# Mutating a minibinder against a bacterial cupin

The starting design is a 70-residue minibinder whose two helices and connecting loop lie against the strands and a short helix of the target, a cupin from a Bacillota bacterium.

Target: MKKFPEFIRNEKNRVPDAPEGMEGFVFDGADGSQVVLWENSSGGSVGLHSHDYWEYCYVLDGVYEGIVDGKPVTLGPGDECVIPPGVPHEGKHSANYRALDIFGGQRVKR

Starting design: MSKLLREAVEFMEEFTADIDRLLAALEAKGEDSRLYRDSPLGPAEIARKLHRIVMENIRAELEADEAANQ

Computed backbone of the complex, before any changes:
């Protein structure tokens, strides 16, 4: 699996309590937004949830298969998805998954 | 050039290429390539913001590393 380089995988930026099989590395935006670079080597599931800020995801490797606002969504490399505030979503991430995610708020409180 | 600096430069180049591909794909798809078109920012604006945030953080980290190795 292709991994992000060591300086990205810095422990100071690690997302705590990441979803099953996920490792995430967070970068803060000046306006309170956050970027997370995600890796999942083994695959895993994310339960149904929502948040009060928007989310935008762009898949680099692997596959996301889930349900967003009650509609099935499949994202492979090069696909992207916007999740508006308050929209329920859930899914599964394949093994060898990498994605870019940006949140319109604080995904990680710090 | 240190291993860290070399890896950072390579990542920044690959990351920028990934963002450029995303922007090109968004332009080619037109108005609706997603579940929701009513996000607070346009898709291209979001992609550029994501790119900027990561690049600024990487540059800041490299500057801090260089200062520590004076």
């Amino acid at each position: 699996m292709k991994k992000f380089p060591e300086f990205i995988r810095n422990e100071k930026n690690r997302v705590p309590d990441a979803p099953e099989g996920m490792e995430g590395f967070v970068f803060d935006g000046a306006d309170g937004s956050q970027v997370v670079l995600w890796e999942n080597s083994s695959g895993g599931s994310v339960g149904l949830h929502s948040h009060d800020y928007w989310e935008y995801c762009y898949v680099l490797d692997g596959v996301y298969e889930g349900i967003v606002d009650g509609k099935p969504v499949t994202l492979g490399p090069g696909d992207e998805c916007v999740i508006p505030p308050g929209v329920p979503h859930e899914g599964k991430h394949s093994a060898n998954y990498r994605a870019l995610d940006i949140f319109g708020g604080q995904r990680v409180k710090r | 050039m240190s291993k860290l600096l070399r890896e950072a430069v390579e990542f920044m180049e690959e990351f920028t290429a990934d963002i450029d591909r995303l922007l090109a794909a968004l332009e080619a798809k037109g108005e609706d390539s997603r579940l929701y078109r009513d996000s607070p920012l346009g898709p291209a604006e979001i992609a550029r913001k994501l790119h900027r945030i990561v690049m600024e953080n990487i540059r800041a980290e490299l500057e801090a590393d260089e200062a520590a190795n004076q």

The binder's first helix runs from target Phe7 to Glu80, its loop rests near target Trp54 and Val82, and its second helix covers target Phe27, Val35 and Ile102. All structures and binding outcomes here are computer predictions, not measurements.

Mutations always refer to the binder. Each design is made from the running best, initially the starting design, and compared with it.

## Design 1: L35W, P40W, N57Y

Leu35 touches target Val68 and Pro40 target Trp54, while Asn57 meets target Phe27 and hydrogen-bonds to the Asp28 backbone. What do aromatic replacements do?

Result: The design is predicted to bind much more weakly and is dropped. No reliable placement emerges, perhaps because two tryptophans crowd the loop.

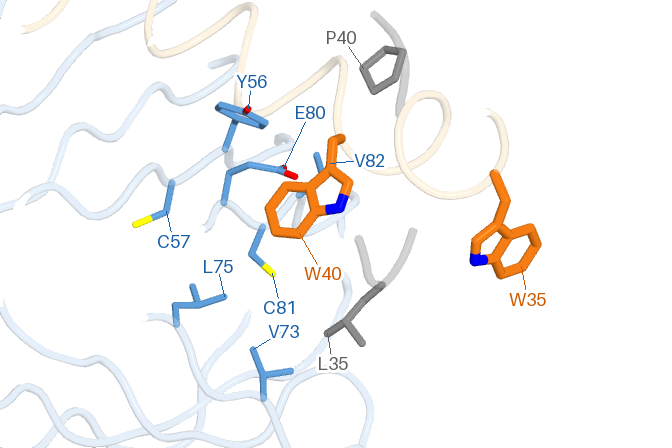
P40W and L35W overlaid on the earlier pose, with old side chains gray, new ones orange and target residues, including Tyr56 and Val82, blue. Each close-up shows one of several predicted models, with close polar atoms joined by dashes; a bond that most other predictions lack is treated as absent in the text.

## Design 2: L35K, I46A

Leu35 rests on target Val68, and Ile46 on target Trp54 and Tyr56. What follows from charging one and shrinking the other?

Result: This pair comes out behind in the prediction. The binder shifts, bringing Ala46 to target Val35, Leu100 and Ile102, while Lys35 finds no lasting partner. Binder Phe15 and Leu26 lose contacts, which may account for the decline.

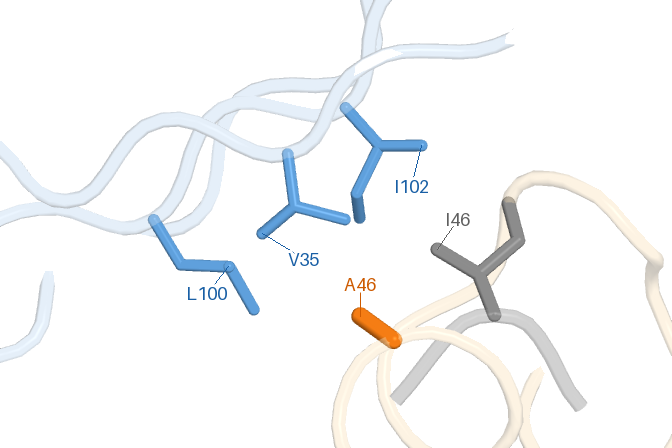
I46A near target Val35, Leu100 and Ile102, with the old binder overlaid on the new pose.

## Design 3: Y36W, I53V

Tyr36 touches target Val68, Val82 and Pro84 and hydrogen-bonds to Asp69; Ile53 covers target Phe27, Gly29 and Val35. Does their size matter?

Result: The mutations are predicted to be harmless, but are not kept. Trp36 lies against target Tyr56, Glu80 and Val82, and Val53 retains isoleucine's partners, suggesting some latitude in size.

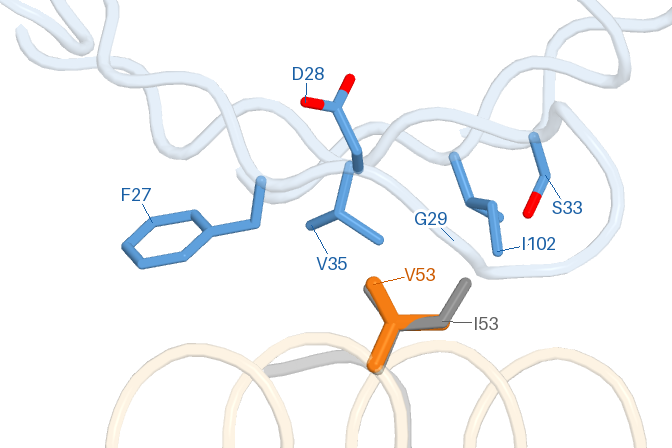
I53V beside target Phe27, Gly29 and Val35.

## Design 4: E7K, L22Q

In the first helix, Glu7 lies against target Phe7, and Leu22 against target Tyr56, Tyr58 and Glu80. How do a charge reversal and an amide fare?

Result: They are far inferior by the score, with no dependable pose. Polar glutamine may suit the tyrosine rings poorly, though the lysine could also contribute.

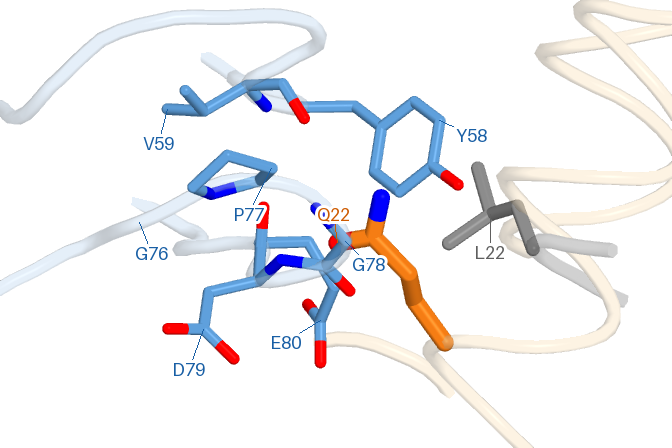
L22Q overlaid on the earlier pose near target Tyr58 and Glu80.

## Design 5: E14N, L35V, Y36L

Glu14 forms a salt bridge with target Lys2, while Leu35 and Tyr36 share target Val68. What happens when all three get smaller?

Result: The prediction hardly moves, and the starting design stays. Asn14 and Val35 only graze the target, but Leu36 holds target Val82 and Pro84. New hydrogen bonds elsewhere may offset the lost salt bridge.

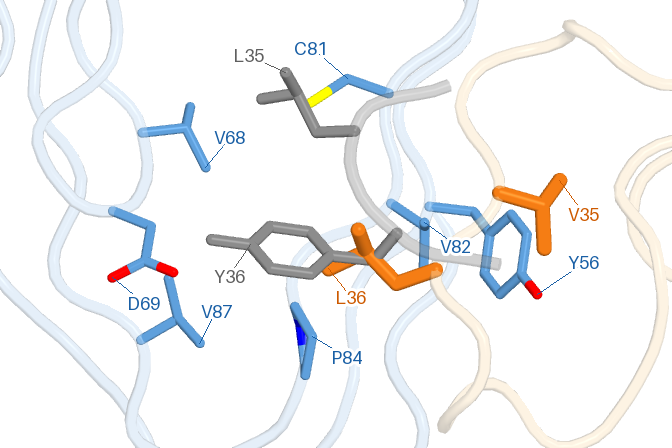
Y36L and L35V near target Val68, Val82 and Pro84.

## Design 6: D18T, L26I, K49Q

Asp18 touches target Leu60, and Leu26 target Glu80; Lys49 pairs with target Asp31 and leans on Ile102. Can threonine, isoleucine and glutamine stand in?

Result: Predicted binding is much weaker, and the binder cannot be placed with confidence. Glutamine cannot form the salt bridge, and two beta-branched side chains may unsettle the first helix.

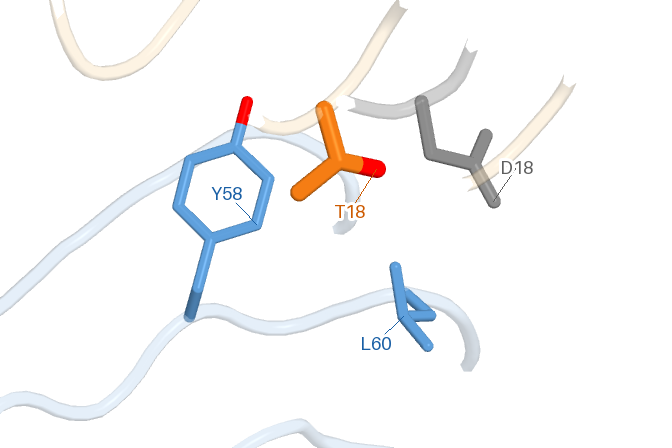
D18T beside target Tyr58 and Leu60.

## Design 7: I46A, A47L

In the second helix, Ile46 touches target Trp54 and Tyr56, while Ala47 has no consistent partner. What if the bulk moves one position along?

Result: The design is predicted to bind more tightly and becomes the running best. Ala46 keeps target Tyr56, which binder Leu41 now also engages. Leu47 lies against target Tyr58 and hydrogen-bonds to it through the backbone. Together, the mutations probably fit the helix better around both tyrosines.

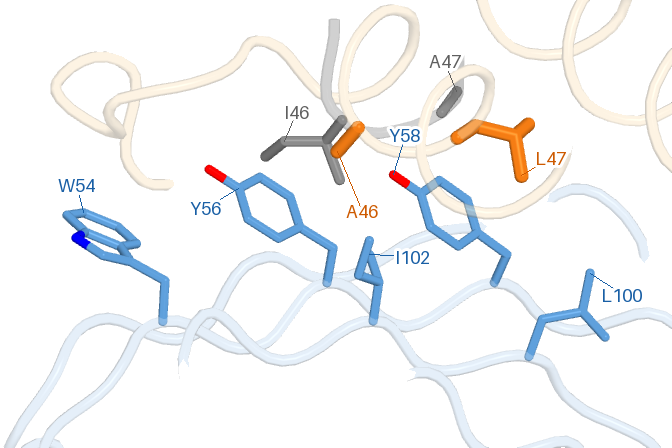
I46A and A47L beside target Trp54, Tyr56 and Tyr58.

## Design 8: L5K, I19V, I58V

Leu5 makes no regular contact, Ile19 brushes target Leu100, and Ile58 touches target Phe7. What do a lysine and two valines change?

Result: The design comes out level in the prediction and is not adopted. Lys5 remains unengaged and both valines keep the old contacts, so the missing methyl groups seem dispensable.

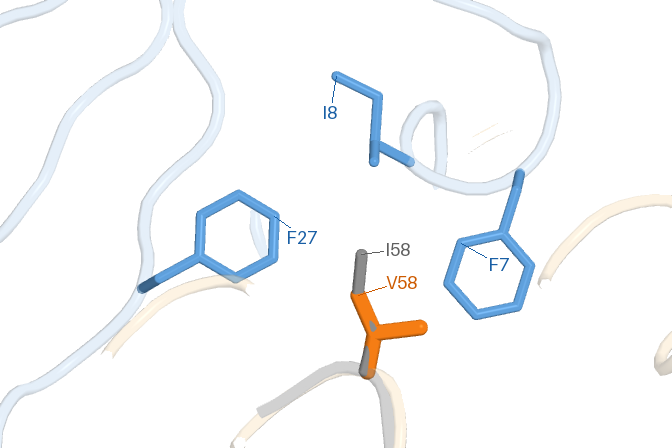
I58V near target Phe7, Ile8 and Phe27.

## Design 9: L26E, L47F

Leu26 sits against target Glu80, and Leu47 against target Tyr58. How are an acid and an aromatic ring received?

Result: The pair is predicted to be very harmful. Glu26 puts a negative charge beside target Glu80, and Phe47 touches target Tyr58 without the backbone hydrogen bond. Repulsion and a poorer fit may both contribute.

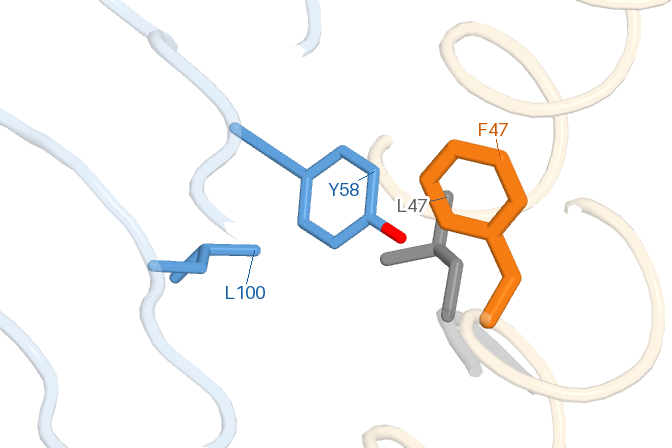
L47F beside target Tyr58 and Leu100.

## Design 10: R34Y, Y36F, L50D

Arg34 lacks a stable partner, Tyr36 meets target Val82 and Pro84, and Leu50 nestles among target Val35, Tyr58, Leu100, Asp101 and Ile102. What do two aromatic replacements and an aspartate bring?

Result: The design falls far behind in the prediction, leaving its placement uncertain. Burying aspartate's charge in a largely nonpolar patch is the likeliest cause, though it is not tested alone.

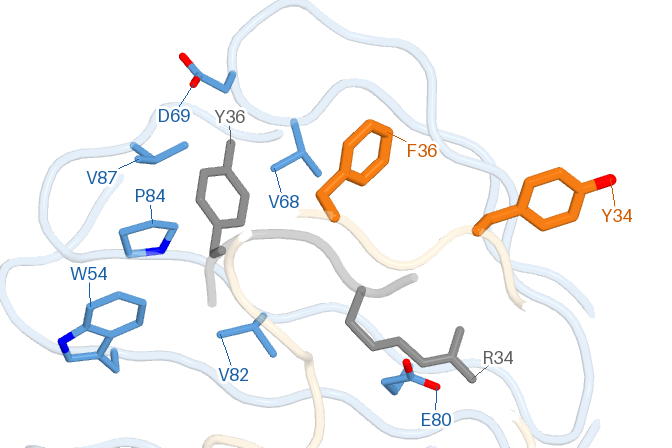
Y36F and R34Y overlaid on the earlier pose near target Val68, Val82 and Pro84.

## Design 11: S39A, E66D

Ser39 touches target Trp54, whereas Glu66 has no persistent contact. Does losing a hydroxyl and shortening an acid register?

Result: Predicted binding is about the same, so Design 7 stays. Ala39 meets target Trp54 and Tyr56, and Asp66 remains free. Added packing may balance the loss of binder Leu47's hydrogen bond.

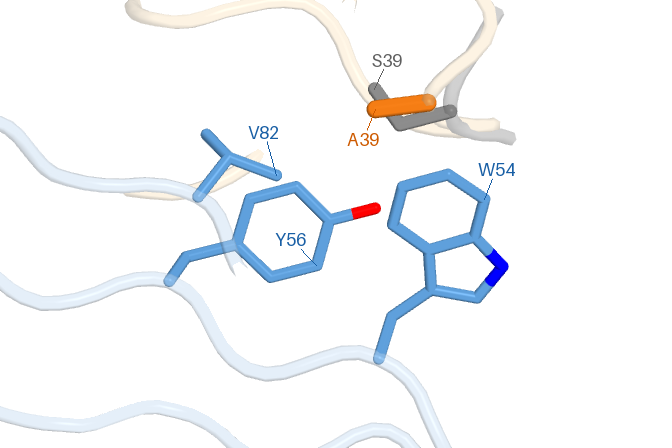
S39A beside target Trp54, Tyr56 and Val82.

## Design 12: D38V, S39G, L47A

Asp38 and Ser39 both touch target Trp54, and Leu47 covers target Tyr58. What if the loop changes and position 47 returns to alanine?

Result: This design is inferior by the score. Val38 keeps target Trp54 and Ala47 keeps both interactions with target Tyr58, but Gly39 only skims the surface and binder Leu41 loses its packing. A looser loop and thinner tyrosine coverage are plausible causes.

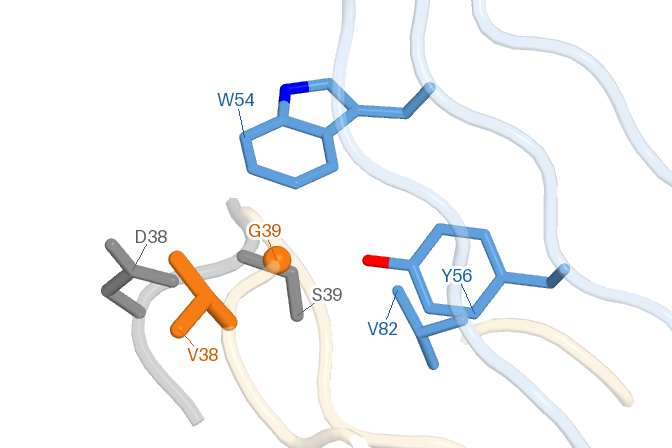
S39G and D38V near target Trp54, Tyr56 and Val82.

## Design 13: A8Y, D38S, P40L

Ala8 faces target Phe7, while Asp38 and Pro40 rest on target Trp54. How do tyrosine, serine and leucine compare?

Result: Much weaker binding is predicted, with no trustworthy pose to explain it. Tyrosine may be too large here, or the loop may need proline's rigidity.

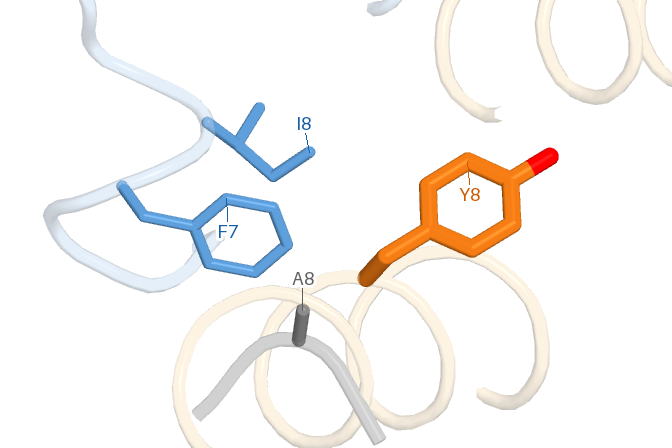
A8Y overlaid on the earlier pose beside target Phe7 and Ile8.

## Design 14: L41F, L50F

Leu41 lies on target Tyr56, and Leu50 occupies the patch between target Val35, Tyr58 and Ile102. What happens when both become phenylalanine?

Result: The mutations are predicted to be harmful. Phe41 keeps its backbone hydrogen bond but loses its packing. Phe50 reaches target Val36 and Leu37 while leaving Tyr58, and binder Val54 loses target Val35. The rings may fit less snugly than leucine.

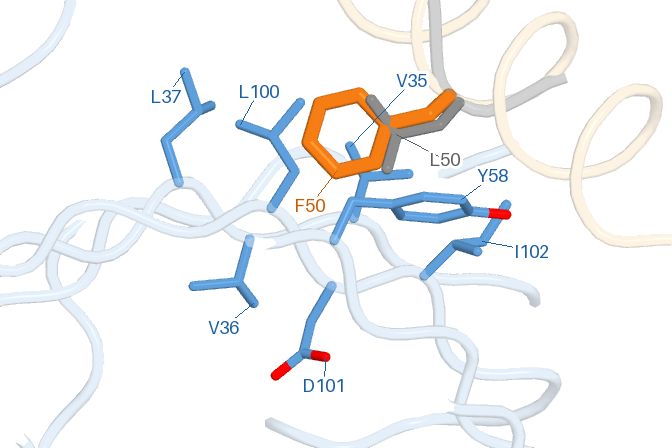
L50F among target Val35, Leu37, Tyr58, Leu100 and Ile102.

## Design 15: L5K, G42T, E61L

Leu5 has no regular partner, Gly42 grazes target Tyr56, and Glu61 forms a salt bridge with target Lys12. What do lysine, threonine and leucine offer?

Result: The design comes out ahead in the prediction and becomes the running best. Leu61 trades the salt bridge for contact with target Phe7, while contacts at positions 5 and 42 are unchanged. Extra nonpolar cover for that ring is a likely reason, although no mutation is isolated.

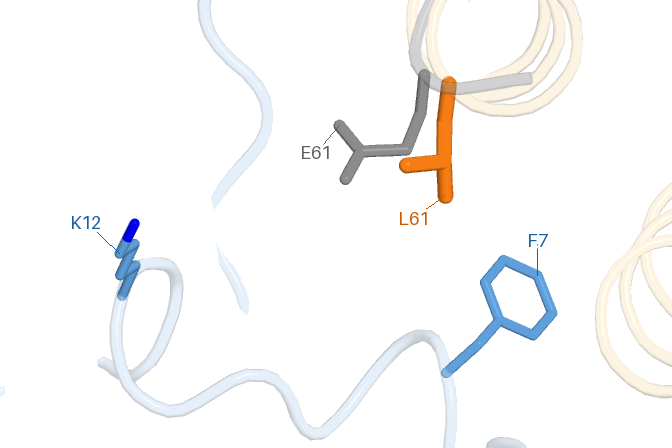
E61L near target Phe7 and Lys12.

## Design 16: E14D, L47F

Glu14 now just brushes target Lys2, and Leu47 still holds target Tyr58. How does a shorter acid combine with phenylalanine?

Result: By the score, the pair is far inferior. Asp14 has no lasting contact, and Phe47 again lacks the backbone hydrogen bond, while binder Leu22 and Lys29 lose contacts. Two large setbacks sharing L47F suggest, without proving, that the ring fits poorly.

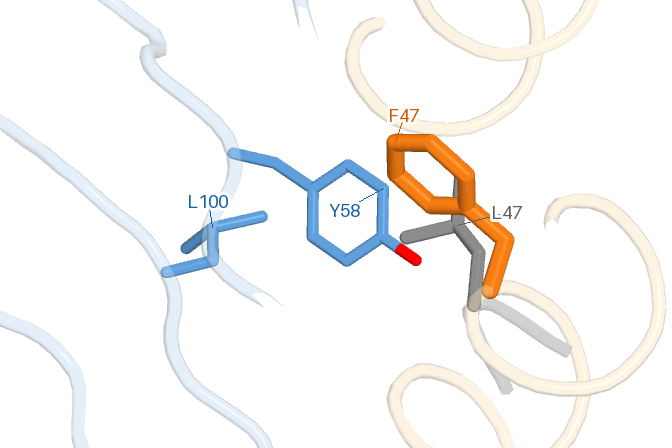
L47F with target Tyr58 and Leu100.

## Design 17: F11H, L41M, L47M

Phe11 contacts target Phe4, Pro5, Phe7 and Ile8, while Leu41 and Leu47 engage target Tyr56 and Tyr58. Can histidine and two methionines take over?

Result: The design is predicted to bind more weakly. His11 retains only target Pro5 and Phe7, and both methionines touch their tyrosines without the backbone hydrogen bonds. Either the more polar ring or the missing bonds could be responsible.

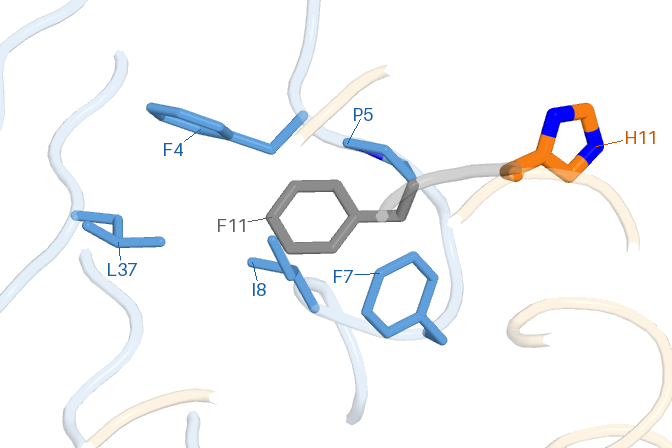
F11H near target Phe4, Pro5, Phe7 and Ile8.

## Design 18: L4F, N57F

Leu4 touches target Phe7; Asn57 meets target Phe27 and hydrogen-bonds to the Asp28 backbone. What does phenylalanine do at both sites?

Result: The prediction is essentially unchanged, and neither mutation is kept. Both rings preserve the old packing partners. Their larger surfaces may compensate for the lost hydrogen bond and for contacts lost elsewhere.

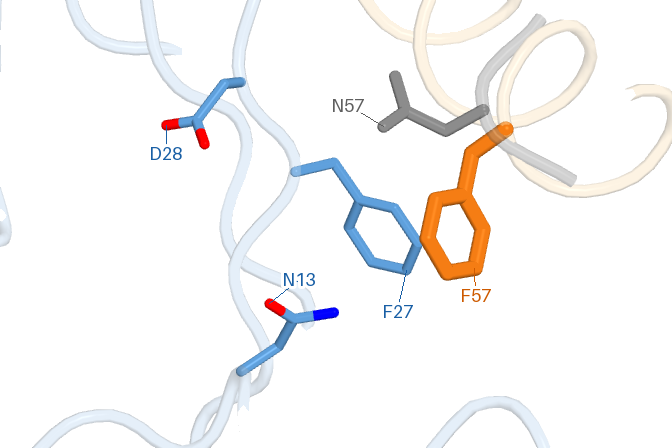
N57F beside target Asn13, Phe27 and Asp28.

## The final design: L5K, G42T, I46A, A47L, E61L

Design 15, which includes the mutations of Design 7, is the overall best. It has a confidently modelled interface and is predicted to bind much more tightly than the start.

Final sequence: MSKLKREAVEFMEEFTADIDRLLAALEAKGEDSRLYRDSPLTPAEALRKLHRIVMENIRALLEADEAANQ

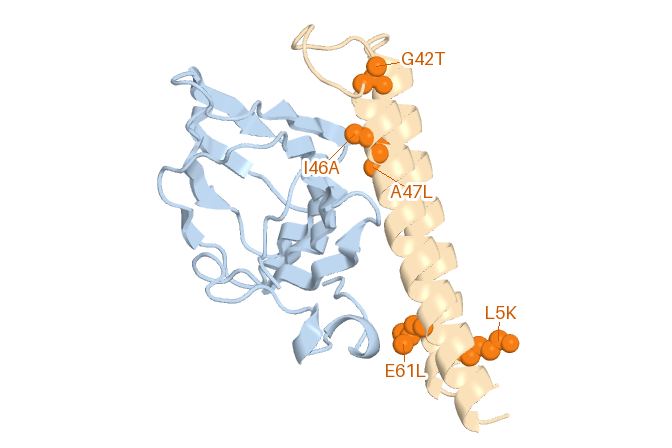
The final complex, with the target pale blue, the binder pale orange and side chains that differ from the start as orange spheres.

## What this target wants

Because mutations came in groups, preferences at single positions are inferences. The predictions favor a nonpolar core of moderate bulk: binder Ala46 and Leu41 at target Tyr56, binder Leu22 and Leu47 at target Tyr58, and binder Leu50 among target Val35, Leu100 and Ile102. They also favor hydrogen bonds from the binder's backbone to both tyrosines.

Around target Phe7, the preferred binder has phenylalanine at 11, a small residue at 8 and leucine at 61. It also keeps Pro40 against target Trp54 and Lys49 paired with target Asp31. Binder positions 36, 53 and 58 appear to accept other hydrophobic side chains.

The predictions disfavor designs with glutamine at 22, an acid at 26 or 50, phenylalanine at 47 or 50, or a replacement for Pro40.